An arginine projects from a helix of the target, the Ner winged helix-turn-helix DNA-binding domain-containing protein from Alphaproteobacteria, and meets acidic side chains from the light chain of the starting antibody Fv. All structures and binding effects described here, however believable, are computed rather than measured.

Target sequence: MHMGMNSQKTLPTEPHERAVWVLGQLRLRGESYASISRKAGKSRFAARQAMYQPSAELERALADALEMPVHQLFPERFDGKGRRIHQERGAAA

Starting Fv: VH: EVKLQESGPSLVKPSQTLSLTCSVTGDSIKSNFWSWIRQFPGNRLEYMGFVSYEGNSYYNPSLKSRISITRDTSKNQYYLDLNSVTTEDTAVYYCANGDMDYWGQGTTVTVSS VL: DIELTQSPATLSVTPGNSVSISCRASQSLAEDDNEQDLFWYQQKSHESPRLLIKYASTLESGIPSRFSGSGSGTDFTLSINSVETEDLAVYFCQQFFSGLRTFGGGTKLEIK

The two are predicted to dock like this:
Amino acid sequence: MHMGMNSQKTLPTEPHERAVWVLGQLRLRGESYASISRKAGKSRFAARQAMYQPSAELERALADALEMPVHQLFPERFDGKGRRIHQERGAAA
Amino acid sequence: EVKLQESGPSLVKPSQTLSLTCSVTGDSIKSNFWSWIRQFPGNRLEYMGFVSYEGNSYYNPSLKSRISITRDTSKNQYYLDLNSVTTEDTAVYYCANGDMDYWGQGTTVTVSS
Amino acid sequence: DIELTQSPATLSVTPGNSVSISCRASQSLAEDDNEQDLFWYQQKSHESPRLLIKYASTLESGIPSRFSGSGSGTDFTLSINSVETEDLAVYFCQQFFSGLRTFGGGTKLEIK
């Protein structure tokens, strides 16, 4: 089982590949993107869409469910000091 | 009941920017995702992208840097801008809500010199 | 990029008979054991698309029960039992398993 700490070589960088990998990890824990969204009080698509565009609340919910730091799950969204970077709106895939 | 209505020019010249507005009633645009879709002659549908309830947008890679989807929450409207159009951008343009169970009626845009 | 391939491109049917339309995805659309992120739309001439089936098999409210959906993973089917003349339309599958929706190429249903 790879829990982020032991799986850095295998963590995909392409957004869709990462989203599929995270879904697999959620399923091993009895969760899904829909269940994470529901627990956060958001629409059923919210947690999955957080894999494609920034969403501070859902990113943290996903990282917590996987028991890993949010900046390790979404390294492109944080600076070298671990602070969320200011993102342009409308990022393309 | 949510209602969406597209508005904008029906004729655009090549190399110009196509700009469309979607007016939403019956829901606040802050509470949902909002999409643009186009349908080419011959019926093919292409999902162009969306703007989220947080105001972030995500675009079809086939449109790359040509597309911008934005919103104005005070007017309950969201917008499509498509730059540098060619005749291949001639299509019916639709707006739709996040679940895509509500669509606008569509607006035909022809790109022609 | 999840590609959806619909077949056939055109169907012709006598009212009262049944038809099936196939949609194949280039990768699995399953979010969990019970949920397939595949949707079916109907589009009549000069109208916008209308949602028929969500999550592969759940009938949208207000849609006649002669419409049904089935399938999982990569292979999905829209079925119309006892076709009626008002079913003349183009039918599209659509996925929302990835970050962007994509549509199948459409199937035109003609009524004889």

Binder residues carry the prefix HC (heavy chain) or LC (light chain) and are numbered sequentially along each chain; unprefixed residues belong to the target. The arginine, Arg48, initially forms salt bridges with LC Glu31 and LC Asp37. CDR-L3 lies across His16, Leu23, Phe45 and Gln49, while CDR-H2 covers the loop around Gln53. Each design is made from, and compared with, the best one so far, called the template.

## Design 1: HC 56 and LC 96

With isoleucine in place of HC Asn56 and alanine in place of LC Phe96, the design ranks far worse. In the template, the asparagine hydrogen-bonds to the backbone of Pro54, and the phenylalanine rests against Phe45 and Gln49. The variant has no reliable pose, and the cost of losing the amide cannot be separated from that of losing the ring.

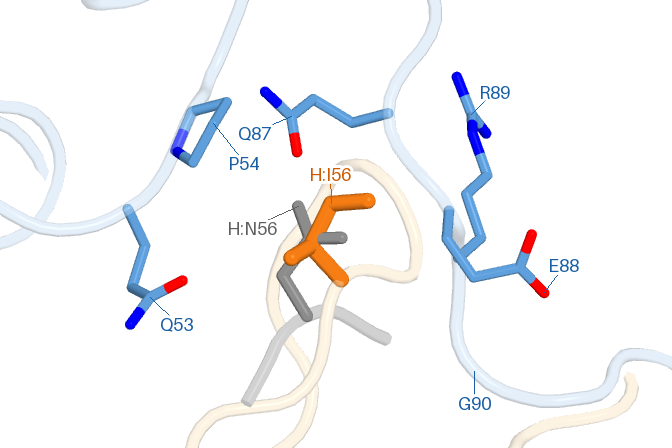
Isoleucine (orange) in place of HC Asn56 (gray), with target residues including Gln53, Pro54 and Arg89 in blue. Throughout, dashed lines are the polar contacts of just the one model drawn; the text goes by what most predictions agree on, which may be fewer bonds.

## Design 2: LC 32

Serine in place of LC Asp32 improves the modelled interface, and this design becomes the template. The aspartate, in CDR-L1, only grazes Arg27 and Ser32, and the serine keeps just a marginal contact with Arg27. The swap removes a charge from a very acidic loop, but these slight contacts do not explain the gain.

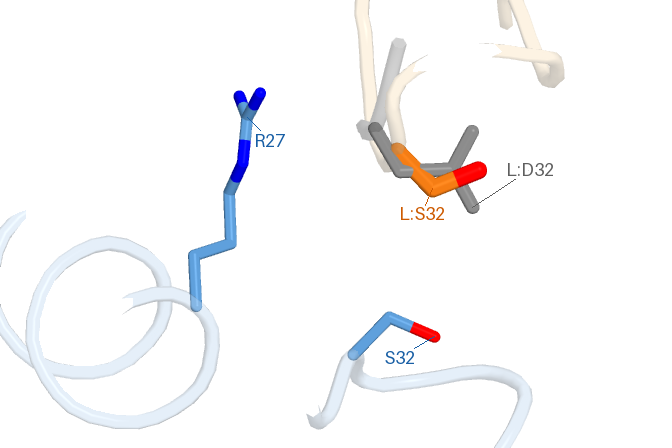
Serine in place of LC Asp32, near Arg27 and Ser32 of the target.

## Design 3: LC 97

Leucine in place of LC Phe97 ranks far worse. The template's CDR-L3 ring lies against His16 and Leu23, whereas the variant cannot be placed with confidence. Leucine is also hydrophobic, so the size or flat face of the ring probably matters here.

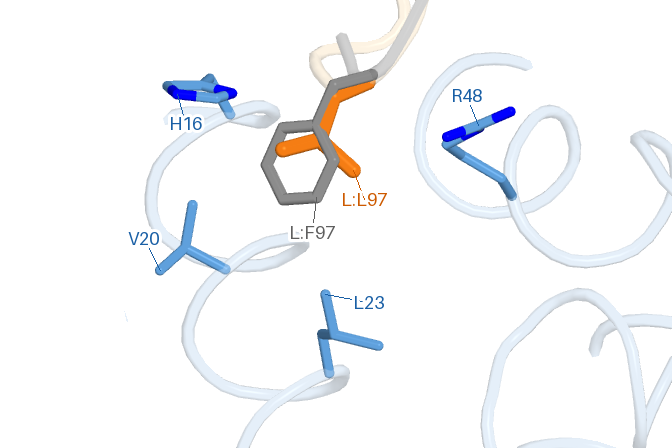
Leucine in place of LC Phe97, with His16, Val20, Leu23 and Arg48.

## Design 4: HC 53 and LC 27

Phenylalanine in place of HC Tyr53, together with leucine in place of LC Gln27, ranks worse. The new ring packs against Lys42 and Ala46, where tyrosine only brushes Ala46. Leucine, however, cannot reproduce the glutamine's hydrogen bond to His16. That loss may outweigh the added packing, although neither swap is tested alone.

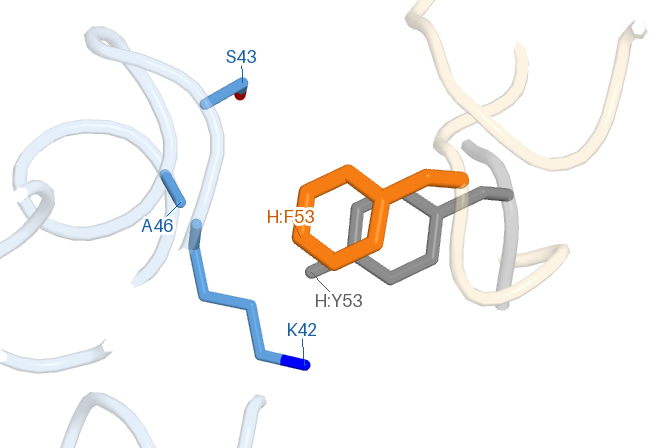
Phenylalanine in place of HC Tyr53, beside Lys42, Ser43 and Ala46.

## Design 5: LC 99

With aspartate in place of LC Gly99, the modelled interface deteriorates sharply. The glycine makes backbone hydrogen bonds to Gln49 and Tyr52, bringing CDR-L3 close to the target. No dependable pose emerges for the variant; a charged side chain may crowd this approach or distort the loop.

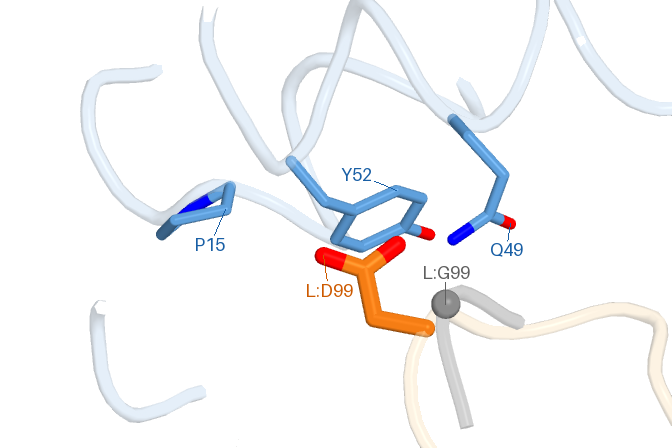
Aspartate in place of LC Gly99, overlaid on the template's pose near Pro15, Gln49 and Tyr52.

## Design 6: LC 96

Isoleucine in place of LC Phe96 ranks much worse. The phenylalanine contacts Phe45, Arg48 and Gln49 and makes a backbone hydrogen bond to Arg48. The variant's pose is uncertain, but a shorter, branched side chain is plausibly a poor substitute for a ring packed against another aromatic ring.

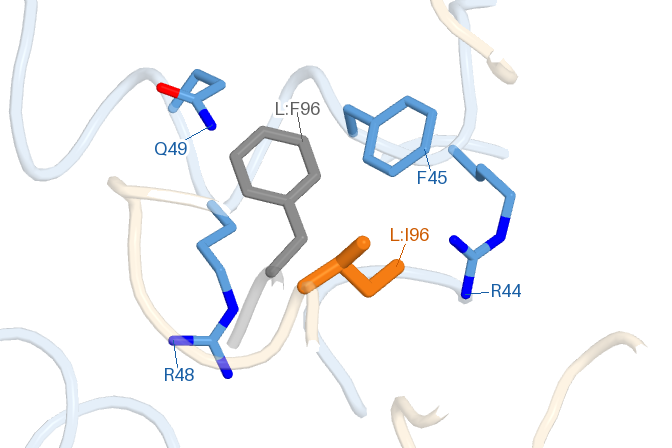
Isoleucine in place of LC Phe96, among Arg44, Phe45, Arg48 and Gln49.

## Design 7: HC 50 and HC 56

Threonine in place of HC Phe50 and tyrosine in place of HC Asn56 together improve the modelled interface, and both enter the template. Threonine gives up the phenylalanine's packing on Gln49 and Gln53, scarcely reaching the latter. The asparagine, which in the outgoing template hydrogen-bonds to Arg89, yields to a tyrosine that lies on Pro54 and makes a backbone hydrogen bond to Gln53.

Aromatic rings often pack well on proline, which may contribute. The credit cannot be divided, however, and contacts also shift elsewhere: HC Glu54 gains a hydrogen bond to the Ala56 backbone, while LC Phe96 and LC Gly99 lose their backbone bonds to Arg48 and Gln49, respectively.

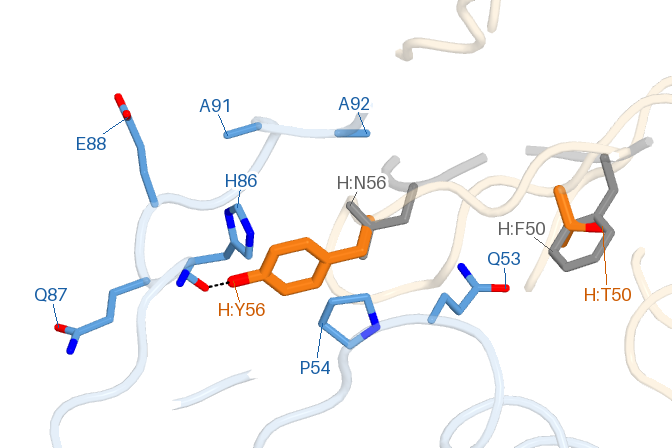
Tyrosine in place of HC Asn56 and threonine in place of HC Phe50, with Gln53, Pro54, Gln87 and Glu88.

## Design 8: LC 97

The design with tyrosine in place of LC Phe97 ranks worse. Both rings touch His16, Leu23 and Arg48, and the backbone hydrogen bond to Arg48 persists, so the contacts offer no explanation. One possibility is that the added hydroxyl is costly to bury beside Leu23.

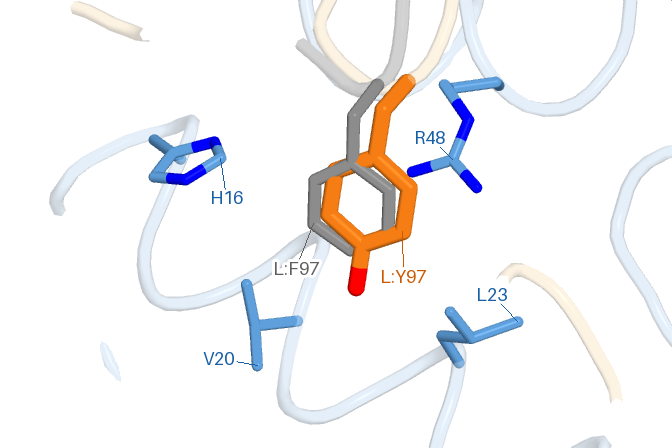
Tyrosine in place of LC Phe97, with His16, Val20, Leu23 and Arg48.

## Design 9: HC 99 and LC 31

With glutamine in place of HC Asp99 and lysine in place of LC Glu31, the modelled interface deteriorates greatly. The aspartate, in CDR-H3, touches Phe45. The glutamate pairs with Arg48 and hydrogen-bonds to the backbone of Tyr33 and Ala34, a setting suited to a carboxylate. Charge reversal is therefore the likelier cause, but the swaps come together and the variant has no trustworthy pose.

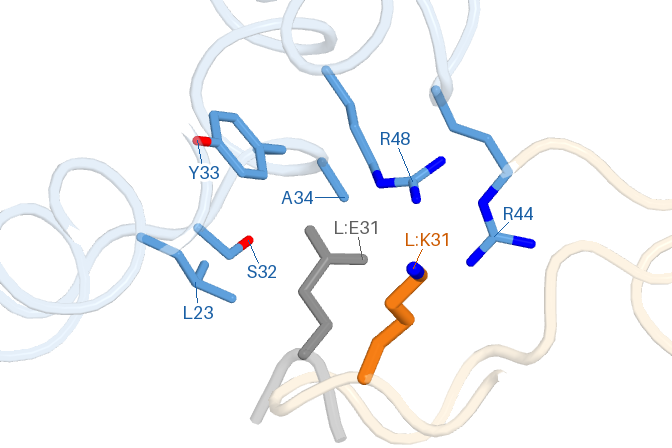
Lysine in place of LC Glu31, near Tyr33, Ala34, Arg44 and Arg48.

## Design 10: LC 31

Tryptophan in place of LC Glu31 ranks far worse. The indole packs against His16, Ala19, Val20, Leu23 and Arg48, but the salt bridge and the bonds to the Tyr33 and Ala34 backbone disappear. LC Gln27 also loses its bond to His16, and LC Phe97 its packing on Leu23. Hydrophobic bulk apparently cannot replace the polar anchor and may displace its neighbours.

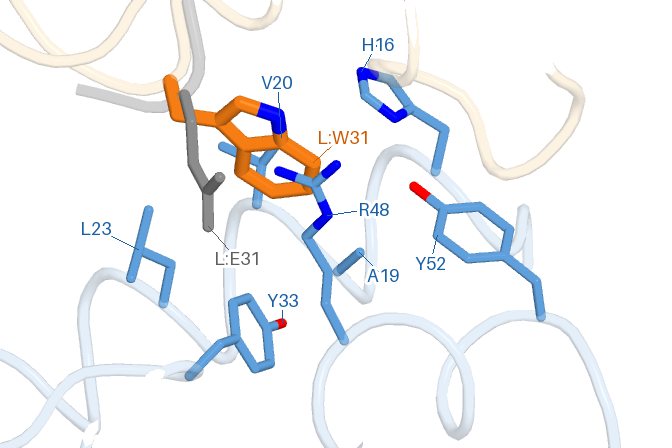
Tryptophan in place of LC Glu31, with the template overlaid on the new pose near His16, Leu23, Tyr33 and Arg48.

## Design 11: HC 58

Glutamate in place of HC Tyr58 causes a large deterioration in the modelled interface. The tyrosine rests on Tyr52 and Gln53; glutamate keeps the Gln53 contact and hydrogen-bonds to Gln49, but no longer packs on Tyr52. The new bond seems too little compensation for losing aromatic packing and bringing a charge into the interface.

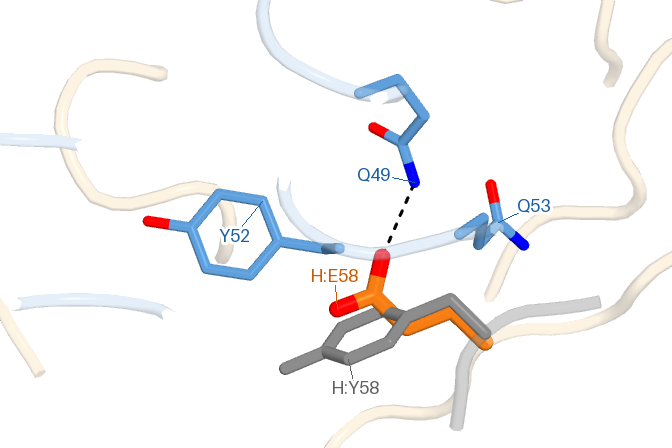
Glutamate in place of HC Tyr58, beside Gln49, Tyr52 and Gln53.

## Design 12: HC 57

Glycine in place of HC Ser57 ranks worse. Either residue makes only glancing contact with Gln53, and nearby binder residues even gain contacts, so the interface does not readily account for the result. Glycine may leave CDR-H2 too flexible.

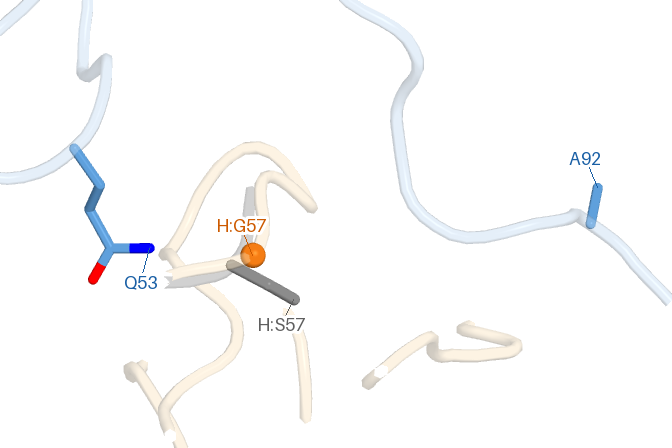
Glycine in place of HC Ser57, with Gln53 and Ala92.

## Design 13: HC 56

With isoleucine in place of HC Tyr56, the design ranks much worse. Packing on Pro54 and the backbone bond to Gln53 both survive, although HC Glu54 loses its hydrogen bond to Ser55. These changes hardly explain so large a drop; a broad ring may cover the proline better than a branched side chain does.

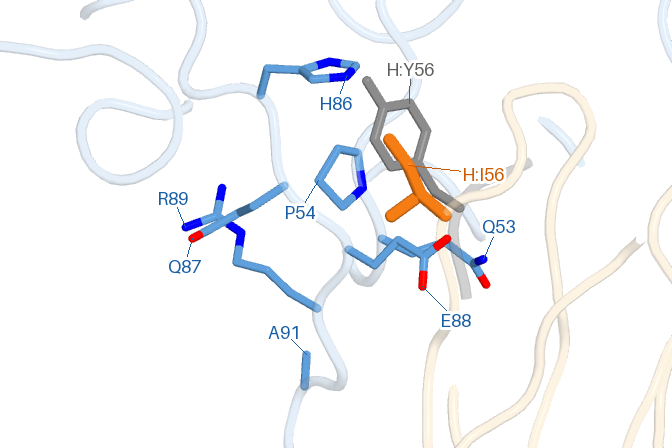
Isoleucine in place of HC Tyr56, near Gln53, Pro54, Glu88 and Arg89.

## Design 14: LC 96 and LC 98

Tryptophan in place of LC Phe96, combined with methionine in place of LC Ser98, ranks far worse. Tryptophan retains the Phe45 contact and adds a backbone bond to Arg48, while methionine extends beyond His16 to Val20 and Tyr52. Meanwhile, LC Gln27 loses its bond to His16, LC Asp33 its salt bridge with Arg27, and LC Phe97 its packing on Arg48. The extra bulk of either swap may unsettle the light-chain loops.

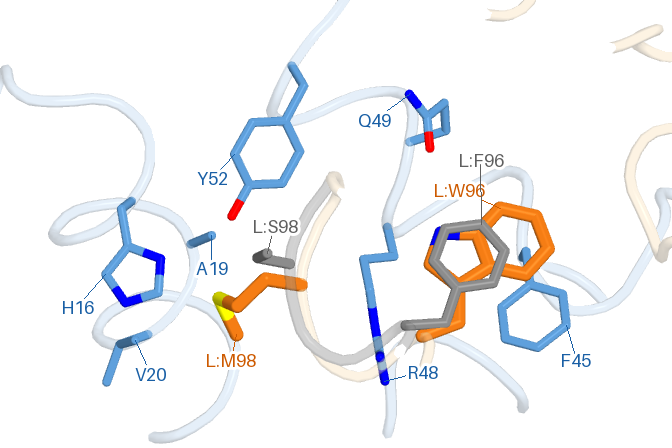
Methionine in place of LC Ser98 and tryptophan in place of LC Phe96, with His16, Val20, Phe45, Arg48 and Tyr52.

## Design 15: HC 56 and HC 58

When phenylalanine stands in place of both HC Tyr56 and HC Tyr58, the modelled interface deteriorates. Both positions keep their contacts, and HC Phe56 adds packing on Gln87, Glu88 and Arg89. At least one hydroxyl appears useful, though the contacts show neither which nor why.

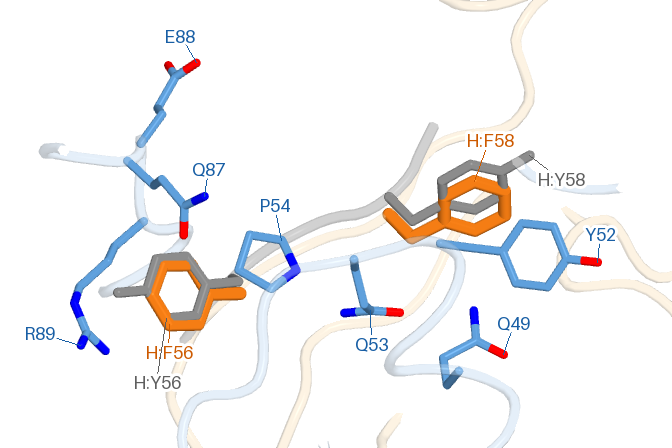
Phenylalanine in place of HC Tyr56 and HC Tyr58, around Tyr52, Gln53, Pro54 and Arg89.

## Design 16: HC 53

Serine in place of HC Tyr53 ranks worse. The template's ring leans on Lys42, whereas serine makes no persistent contact with the target. It is probably too short to span the gap.

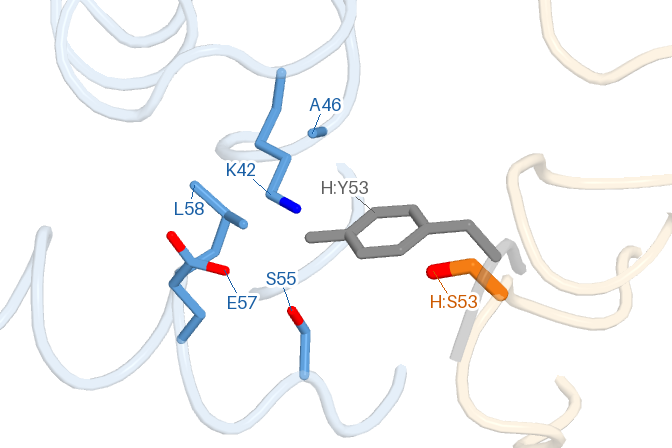
Serine in place of HC Tyr53, with Lys42, Ala46 and Ser55.

## Design 17: HC 50

With histidine in place of HC Thr50, the modelled interface improves, and the swap joins the template. Threonine hardly reaches Gln53, whereas histidine hydrogen-bonds to both Gln49 and Gln53. The imidazole seems to recover the reach of the original phenylalanine while offering polar partners to the glutamine amides. LC Phe96 also regains its backbone bond to Arg48, although LC Phe97 stops packing on that arginine.

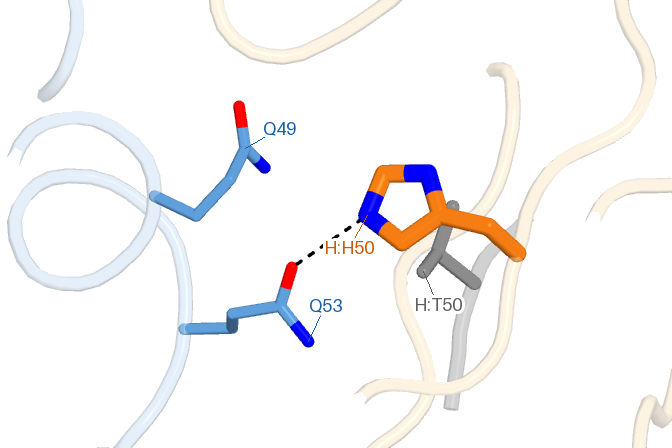
Histidine in place of HC Thr50, beside Gln49 and Gln53.

## Design 18: HC 33

Leucine in place of HC Phe33 ranks worse. The CDR-H1 phenylalanine covers Ala46 and Gln49, but leucine reaches only Gln49. Reduced coverage of this helix is the likely cost, despite a new hydrogen bond from HC Tyr56 to Arg89.

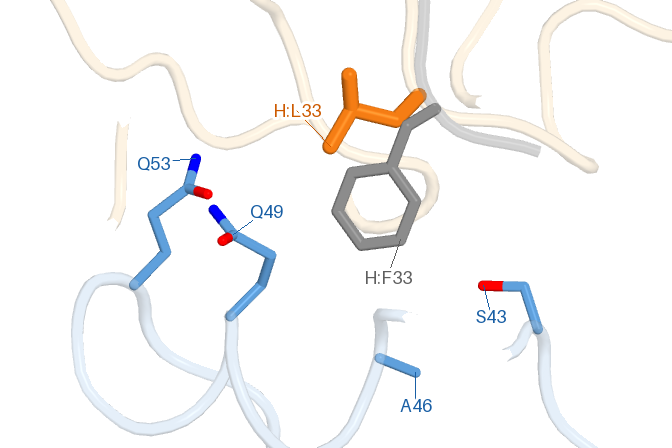
Leucine in place of HC Phe33, with Ser43, Ala46, Gln49 and Gln53.

## The resulting interface

Design 17 is the best overall, and its predicted interface is confident and ranks far better than the starting one. It carries serine in place of LC Asp32, histidine in place of HC Phe50 and tyrosine in place of HC Asn56.

Final Fv: VH: EVKLQESGPSLVKPSQTLSLTCSVTGDSIKSNFWSWIRQFPGNRLEYMGHVSYEGYSYYNPSLKSRISITRDTSKNQYYLDLNSVTTEDTAVYYCANGDMDYWGQGTTVTVSS VL: DIELTQSPATLSVTPGNSVSISCRASQSLAESDNEQDLFWYQQKSHESPRLLIKYASTLESGIPSRFSGSGSGTDFTLSINSVETEDLAVYFCQQFFSGLRTFGGGTKLEIK

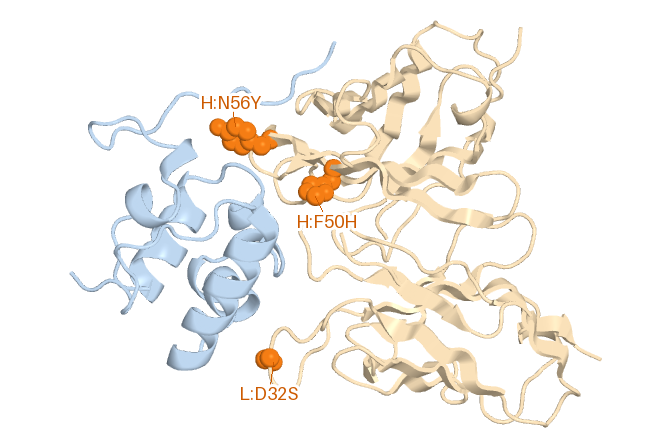
The final complex, with the target in pale blue, the binder in pale orange and the side chains that differ from the start as orange spheres.

On the light chain, the predictions favor glutamate at LC 31, bonded to the backbone of Tyr33 and Ala34, and a CDR-L3 with phenylalanine at LC 96 and LC 97 and glycine at LC 99. LC Gln27 supplies a hydrogen bond to His16. In the final model, the salt bridges to Arg27, Arg44 and Arg48 come from LC Asp33, LC Glu35 and LC Asp37, respectively, though no swap tests them. Charge is not needed throughout this loop, since serine is preferred to aspartate at LC 32.

On the heavy chain, they favor histidine at HC 50 to engage Gln49 and Gln53, serine over glycine at HC 57, and surrounding aromatic rings: HC Phe33 on Ala46 and Gln49, HC Tyr53 on Lys42, HC Tyr56 on Pro54 and HC Tyr58 on Tyr52. They disfavor trading these rings or those of CDR-L3 for smaller side chains, treating phenylalanine and tyrosine as interchangeable, and adding light-chain bulk at the expense of existing polar contacts.